The binder covers a mostly helical patch on a rhodanese-like domain-containing protein from Arcobacteraceae, where leucines and phenylalanines lie among charged side chains and neighboring loops form the rim. Every structure and outcome here is a computed prediction, and none comes from an experiment.

Target sequence: MKSLILTSIISFTLSTTLLATEIKRAPTPSKDTAKTTLGLYVKAKDAQDYLQKDKDAILIDVRTPSELMFIGMSKRVDFHIPFKILDSSIYSEKTKAYNMKKNKYFLKEILFELKKAKTNKNTPIFITCRSGSTRSAPVVNILAKEGFTNVWTITDGFQGSKQKDGKLKGQRVINGLQHSGYEWSTKLDKNKIWYKCKYKDLYSIKDKKECTK

Starting binder, a nanobody of 125 residues: QVQLVESGGGSVQAGGSLRLSCAASGYTDRIFILGWFRQAPGKEREGVAALSTITGTTYYADSVKGRFTVSLDNAKNTVYLQMNSLKPEDTALYYCAADTNLGADRLPPSYYDYWGQGTQVTVSA

Folding the sequences together gives this model.
Amino acid sequence: MKSLILTSIISFTLSTTLLATEIKRAPTPSKDTAKTTLGLYVKAKDAQDYLQKDKDAILIDVRTPSELMFIGMSKRVDFHIPFKILDSSIYSEKTKAYNMKKNKYFLKEILFELKKAKTNKNTPIFITCRSGSTRSAPVVNILAKEGFTNVWTITDGFQGSKQKDGKLKGQRVINGLQHSGYEWSTKLDKNKIWYKCKYKDLYSIKDKKECTK
Amino acid sequence: QVQLVESGGGSVQAGGSLRLSCAASGYTDRIFILGWFRQAPGKEREGVAALSTITGTTYYADSVKGRFTVSLDNAKNTVYLQMNSLKPEDTALYYCAADTNLGADRLPPSYYDYWGQGTQVTVSA
């Protein structure tokens, strides 16, 4: 009776299979603002396929709260920390729209959630913004600077690309998490989303006072 | 809220080694950085080594780089300082400290909000 041999074979096969099912890489983006120091790029569908298999992997949405409210958020998101927030006092000539300002406490807030989730430097972390063009890559670089080594930008973001022709021209209906076949909703889980002063215990004494009480 | 208890101090001759330990207890889930500090008589407290509890990234003062090693046992919430090739200049009261608010830097003492009582290290010529 050779039970030891069966155990050894199963262990080797399982270990090899886990190493062989790595995250599928996407091409390097052409825009410099979308490039990262880690060089780890993934399409939204491939990220979701991986996230379904690896329950310890983390998906972070770094869009504004209003983008979640009106456009929706993936049900797989572990937590939402906005990289920038609306600044309704300033018009942007560059974008011909409302300006956005940095979330002053972004780094403290995202590291607090990563600590709470018991991540380590090698944990697969996926960062999504609207399109993958300008927000997710700087977040990856911030986390890489803190010592995380396995942080991926989702290059087609949540909403993906604009359709170029036809009656849906100009609408973001091509690719992205929203069009990947995985669940998303505008019904947001209150435990996953950011709201003003949720993390007030991380703030300076001055800024904590502005959270009232 | 957070308690830090150091151990492992003592006397040793130059060239020797000591290993300090610091057990953290209480509300440890919010400890982002654990650090080692020292204060010699007549001098200000200075950072020696620090470690991220999330990534394991380490930071060292230039005066100890290559001789001291900081490490963490996350399961025991215990940070260690292995001190090798000790010099008389390393004689000091050594403190463990925790940063629960994620300060801007890793070695300045002003960024740490919890402190141990200290353990004496004496290195004789």

Residues are numbered sequentially along each chain, not by an antibody scheme. Each round swaps residues in the binder and compares the result with the baseline, the best design so far. CDR1, CDR2 and CDR3 are the nanobody's binding loops.

## Round 1

Q: Binder Tyr111, in CDR3, has no steady contact with the target. What does Tyr111→Ser do?

A: It is predicted to stabilize the complex and enters the baseline. Serine makes no steady contact either, though binder Phe32 now rests against target Lys115. Any benefit is probably indirect, perhaps through how the loops settle.

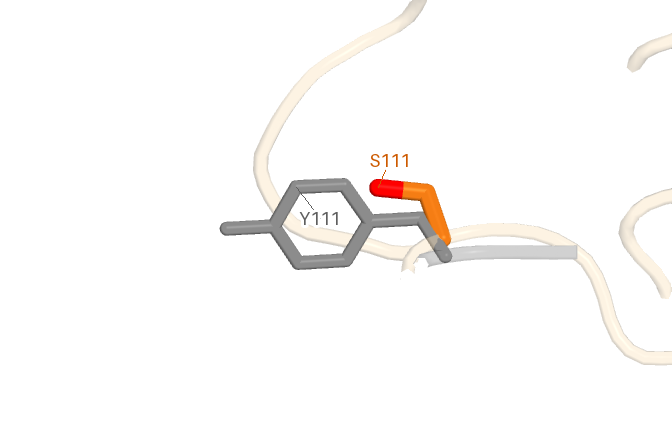
Tyr111→Ser, with the old side chain gray and the new one orange; target residues, blue in these close-ups, are too distant to appear here. These views use one predicted model apiece and draw its polar contacts as dashes; the text goes by what most predictions agree on, which may be fewer bonds.

## Round 2

Q: Binder Ile54 in CDR2 lies against target Lys115 and Phe148. In CDR3, Gly103 has no steady partner and Arg106 forms a salt bridge with target Glu146. How does Ile54→Val/Gly103→Leu/Arg106→Lys fare?

A: The predicted effect is strongly negative, and the baseline stands. No reliable binding arrangement emerges, so there are no new contacts to inspect, and the three swaps cannot be judged separately.

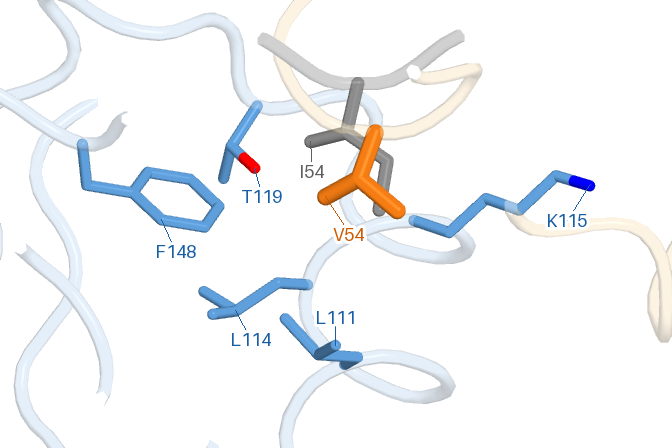
Ile54→Val beside target Leu111, Leu114, Lys115 and Phe148.

## Round 3

Q: Binder Thr100, in CDR3, only grazes target Leu202. What follows from Thr100→Leu?

A: The swap is predicted to destabilize the complex greatly and is dropped. Leucine just brushes target Lys108, while binder Arg30 gains contact with target Leu202 and a salt bridge to Asp201. These contacts do not explain the loss.

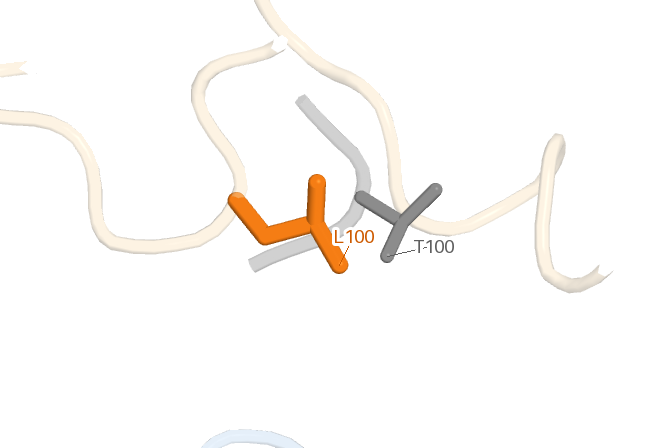
Thr100→Leu, with no target residue near enough to draw.

## Round 4

Q: Binder Asp29 in CDR1 skims target Lys115, Ile54 meets Lys115 and Phe148, and Leu102 in CDR3 presses on Lys108 and Leu111. What about Asp29→Glu/Ile54→Val/Leu102→Gly?

A: The predicted effect is positive, and all three carry forward. The binder shifts position. Glu29 lies against target Phe112 and makes a backbone hydrogen bond to Lys115, Val54 adds target Leu114 to its partners, and Gly102 touches the surface only lightly.

Binder Thr28 gains a backbone hydrogen bond to target Lys115, while Thr53 and Thr55 lose hydrogen bonds and Phe32 leaves that lysine. Smaller side chains may let the binder reseat, but no single swap can take the credit.

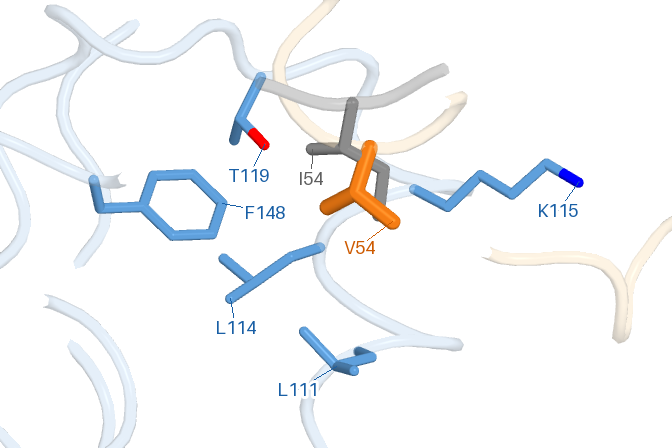
Ile54→Val among target Leu111, Leu114, Lys115 and Phe148.

## Round 5

Q: Binder Arg30 in CDR1 hydrogen-bonds to the backbone of target Asp201 and Leu202, leans on Leu202 and sits near Lys108. Thr57 in CDR2 grazes target Lys121. What does Arg30→Ser/Thr57→Val bring?

A: The pair is predicted to stabilize the complex and joins the baseline. Ser30 keeps only a faint contact with target Leu202, and Val57 settles against Lys121. Separating two positive charges may outweigh the lost hydrogen bonds, and valine may suit the lysine's hydrocarbon stem. Either change could be responsible.

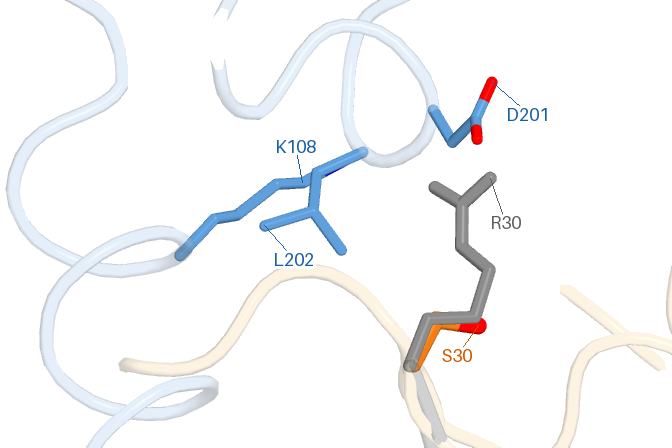
Arg30→Ser near target Lys108, Asp201 and Leu202.

## Round 6

Q: The backbone of binder Thr28, in CDR1, hydrogen-bonds to target Lys115, and Val54 nestles against Leu114, Lys115 and Phe148. How does Thr28→Asp/Val54→Met turn out?

A: A large destabilization is predicted, with no dependable placement of the binder, so neither swap is kept. Methionine may be too long for valine's niche, or aspartate may disturb CDR1.

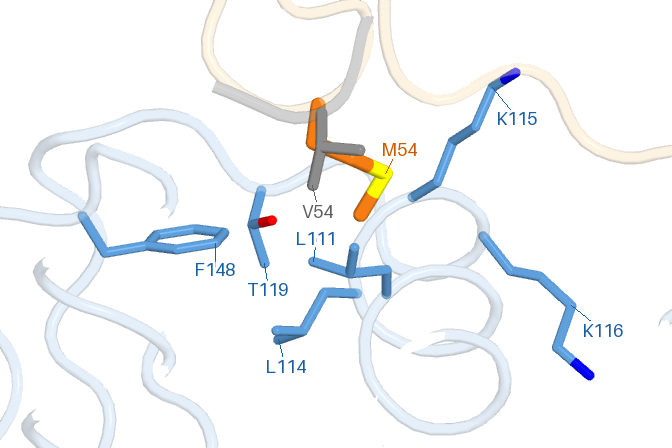
Val54→Met laid onto the earlier pose, near target Leu111, Leu114, Lys115 and Phe148.

## Round 7

Q: Binder Gly103 now makes a backbone hydrogen bond to target Glu146. What is the effect of Gly103→Leu alone?

A: The predicted effect is negative, and glycine stays. Leucine only brushes target Leu107 and Glu146. The hydrogen bond disappears, as does one from binder Arg106 to the backbone of Glu146. The added side chain probably keeps CDR3 from approaching closely.

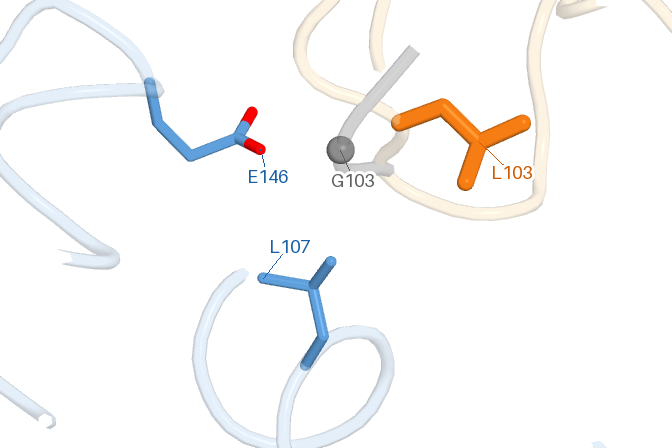
Gly103→Leu beside target Leu107 and Glu146.

## Round 8

Q: Binder Gly102 lightly touches target Leu107, Leu111 and Glu146. What happens with Gly102→Thr?

A: This is predicted to destabilize the complex severely and is set aside. Threonine fits against both leucines, and binder Thr53 and Thr100 gain hydrogen bonds to target Lys115 and Lys108, respectively. However, binder Gly103 and Arg106 both lose their hydrogen bonds to target Glu146. A side chain here seems to pull the loop away from a more valuable partner.

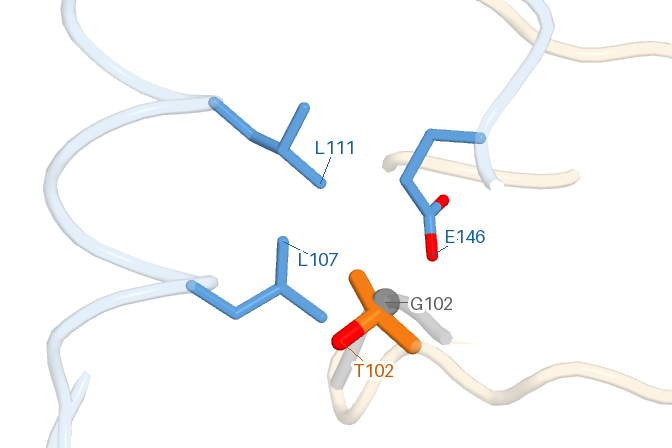
Gly102→Thr with target Leu107, Leu111 and Glu146.

## Round 9

Q: Binder Thr55 in CDR2 pairs backbone to backbone with target Lys121 and lies against Lys121, Gly147 and Phe148. Gly102 skims target Leu107, Leu111 and Glu146. Where does Thr55→Ser/Gly102→Glu lead?

A: The predicted effect is sharply negative, leaving the baseline unchanged. The binder finds no convincing position. Serine lacks threonine's methyl group, and glutamate would bring bulk and like charge toward target Glu146; either could hurt.

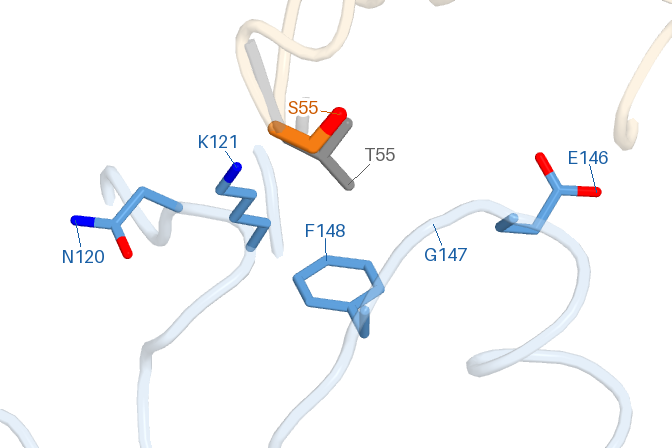
Thr55→Ser laid onto the earlier pose, near target Lys121, Gly147 and Phe148.

## Round 10

Q: Binder Ile31, in CDR1, hydrogen-bonds to target Lys115 through its backbone. What does Ile31→Ala do?

A: It is predicted to destabilize the complex heavily and is discarded, with no trustworthy pose obtained. Alanine offers the same backbone, so the contact alone does not explain this. Isoleucine's side chain may hold the loop in shape.

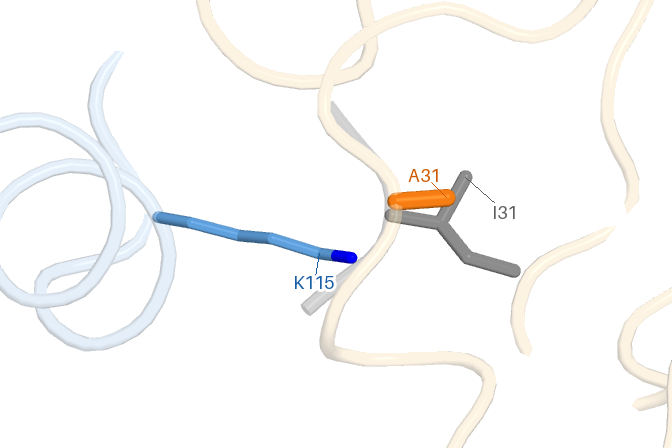
Ile31→Ala laid onto the earlier pose, beside target Lys115.

## Round 11

Q: Binder Ile33 in CDR1 has no steady target contact, and Arg106 hydrogen-bonds to the backbone of target Lys145 and Glu146. How does Ile33→Thr/Arg106→Lys compare?

A: The predicted effect is positive, making this the new baseline. Thr33 also lacks a steady partner, while Lys106 forms a salt bridge with target Glu146. That charge pairing plausibly helps, though an indirect effect of Thr33 is possible.

Two of round 2's swaps have now appeared in improved designs, which casts suspicion on the third, Gly103→Leu, although the surrounding residues differ.

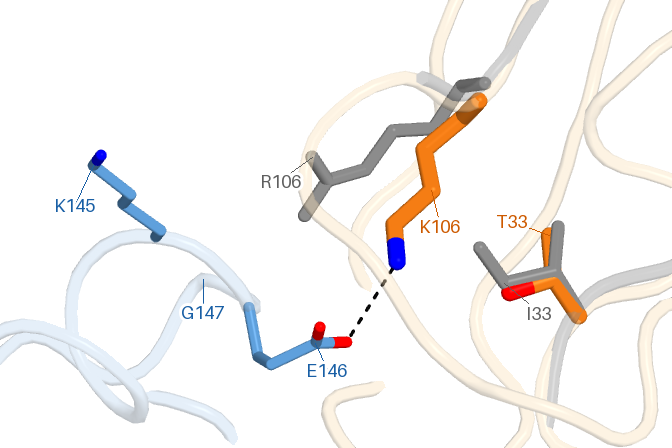
Arg106→Lys and Ile33→Thr, with target Lys145, Glu146 and Gly147.

## Round 12

Q: Binder Tyr27 in CDR1 rests on target Asp201 and Leu202. Gly102 grazes Leu107, Leu111 and Glu146, and Gly103 hydrogen-bonds to Glu146. What comes of Tyr27→Arg/Gly102→Tyr/Gly103→Ala?

A: The trio is predicted to destabilize the complex markedly and is not kept. The binder moves, and Tyr102 spreads across target Lys108, Leu111, Phe112, Lys115 and Leu202. Arg27 and Ala103 have no steady partners.

Binder Thr53 and Thr55 gain hydrogen bonds, but Thr28 loses its own, and Phe32 leaves target Lys108 and Phe112. Tyrosine may be displacing Phe32, though all three swaps could contribute.

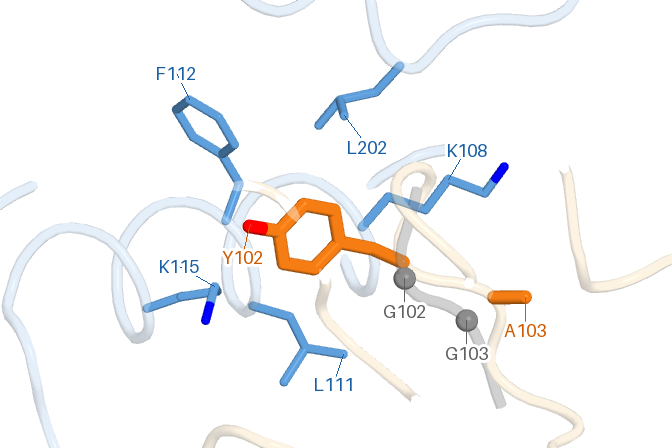
Gly102→Tyr and Gly103→Ala, with the old binder laid onto the new pose, near target Lys108, Leu111, Phe112, Lys115 and Leu202.

## Round 13

Q: Binder Phe32 in CDR1 covers target Lys108, Leu111 and Phe112, while Val54 meets Leu114, Lys115 and Phe148. What is the result of Phe32→His/Val54→Ile?

A: The predicted effect is strongly negative, so the baseline holds. His32 retains only target Leu111, and Ile54 trades Leu114 for Leu111. Binder Tyr27 reaches target Phe112 and Thr53 hydrogen-bonds to Lys115, but Thr55's backbone bond and Val57's contact with target Lys121 vanish. The polar ring may cover the patch poorly, or isoleucine may nudge CDR2 away.

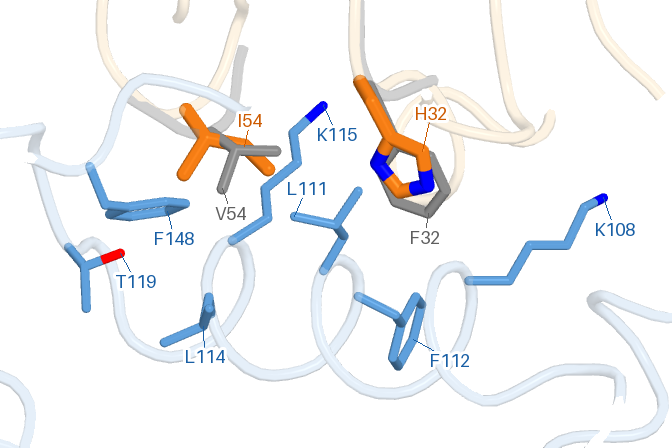
Val54→Ile and Phe32→His, with target Lys108, Leu111, Phe112, Leu114, Lys115 and Phe148.

## Round 14

Q: With binder Phe32 on target Lys108, Leu111 and Phe112, and Gly102 just touching Leu107, Leu111 and Glu146, how does Phe32→Trp/Gly102→Ser fare?

A: It is predicted to destabilize the complex greatly, yields no reliable pose and is dropped. Both swaps add bulk near target Leu111, so crowding by either is plausible.

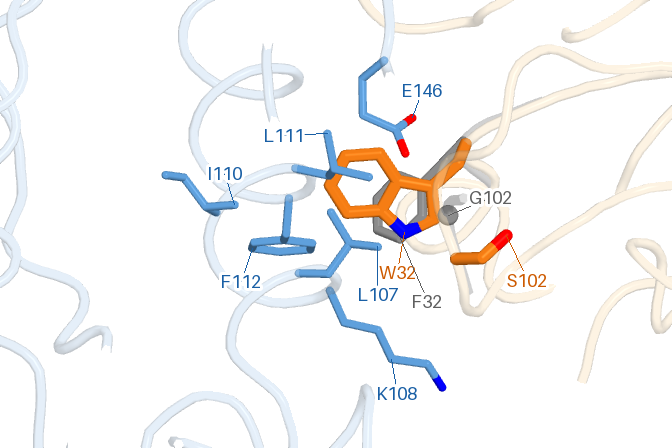
Phe32→Trp and Gly102→Ser laid onto the earlier pose, near target Leu107, Lys108, Leu111, Phe112 and Glu146.

## Round 15

Q: What does Phe32→Ser do by itself, replacing the binder ring that lies on target Lys108, Leu111 and Phe112?

A: The predicted effect is large and negative, and phenylalanine remains. The binder can no longer be placed with confidence. This single swap points to the ring's importance, probably because a small polar side chain cannot cover the hydrophobic patch.

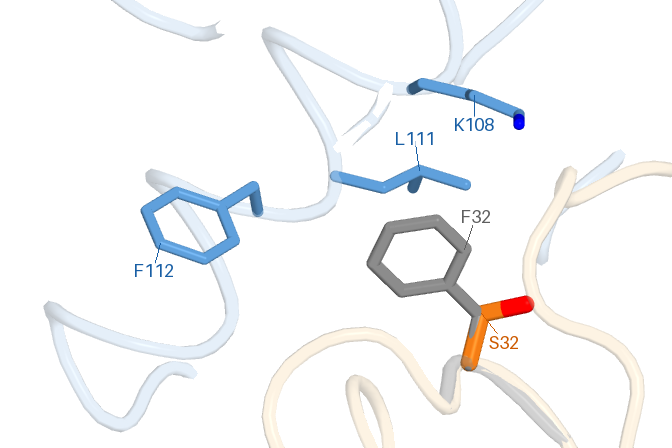
Phe32→Ser laid onto the earlier pose, facing target Lys108, Leu111 and Phe112.

## Round 16

Q: Binder Phe32 sits on target Lys108, Leu111 and Phe112. In CDR3, Asn101 leans on and hydrogen-bonds to Lys108, and Gly102 skims Leu107, Leu111 and Glu146. What about Phe32→Lys/Asn101→Ile/Gly102→Arg?

A: Severe destabilization is predicted, without a credible pose, and none of the swaps survives. They bring positive charges toward target Lys108, remove the ring and eliminate asparagine's hydrogen-bonding side chain. Any of these might be costly.

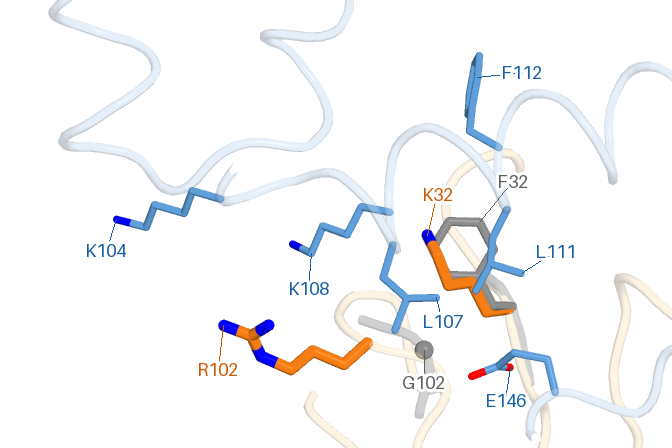
Phe32→Lys and Gly102→Arg laid onto the earlier pose, near target Leu107, Lys108, Leu111, Phe112 and Glu146.

## Round 17

Q: Phe32→Tyr adds a hydroxyl to the binder ring contacting target Lys108, Leu111 and Phe112. What is its effect?

A: It is predicted to destabilize the complex greatly, so the baseline stays. No dependable arrangement is found. The site seems to select for both size and nonpolar character, perhaps lacking room or a partner for the hydroxyl.

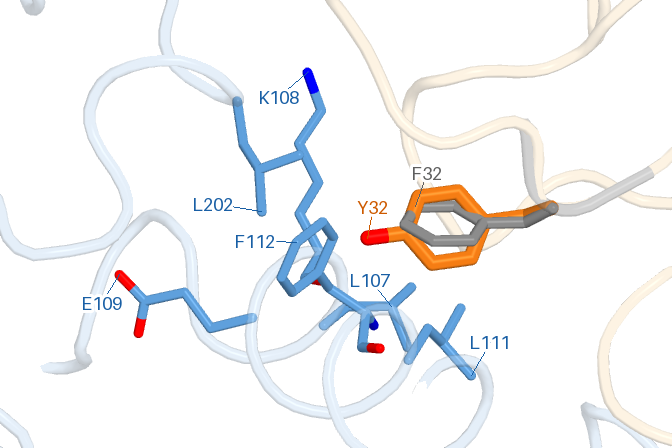
Phe32→Tyr laid onto the earlier pose, near target Leu107, Lys108, Leu111, Phe112 and Leu202.

## What the target wants

The best design is the baseline from round 11, carrying Asp29→Glu/Arg30→Ser/Ile33→Thr/Ile54→Val/Thr57→Val/Leu102→Gly/Arg106→Lys/Tyr111→Ser. Its complex is predicted to be far more stable than the starting one, and its interface is modelled with confidence.

Final sequence: QVQLVESGGGSVQAGGSLRLSCAASGYTESIFTLGWFRQAPGKEREGVAALSTVTGVTYYADSVKGRFTVSLDNAKNTVYLQMNSLKPEDTALYYCAADTNGGADKLPPSSYDYWGQGTQVTVSA

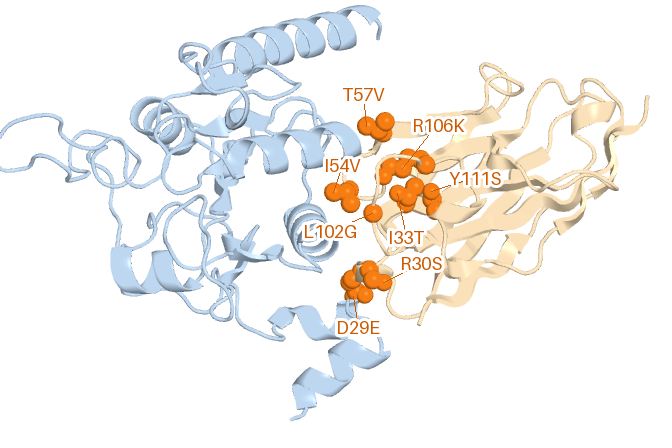
The whole final complex, with the target pale blue, the binder pale orange and the side chains that differ from the start as orange spheres.

In CDR1, the predictions favor phenylalanine at binder position 32, covering target Lys108, Leu111 and Phe112. They also favor keeping Ile31, whose backbone joins that of Thr28 in binding target Lys115. Binder Tyr27 rests on target Asp201 and Leu202.

In CDR2, the favored design uses compact, branched side chains: Val54 against target Leu114, Lys115 and Phe148, Thr55 against Lys121, Gly147 and Phe148, and Val57 on Lys121. Support for these comes from combined swaps.

In CDR3, the predictions favor glycines at 102 and 103, which apparently let the backbone reach target Glu146, with binder Lys106 supplying a salt bridge. Binder Asn101 hydrogen-bonds to target Lys108, and Ala104 rests on Lys145.

The predictions argue against replacing binder Phe32, even with tyrosine, shrinking Ile31, putting leucine at 100 or adding side chains at 102 and 103. More tentatively, they disfavor positive charge near target Lys108. Extra contacts appear to be a poor bargain when they cost the hold on target Glu146 or Phe112.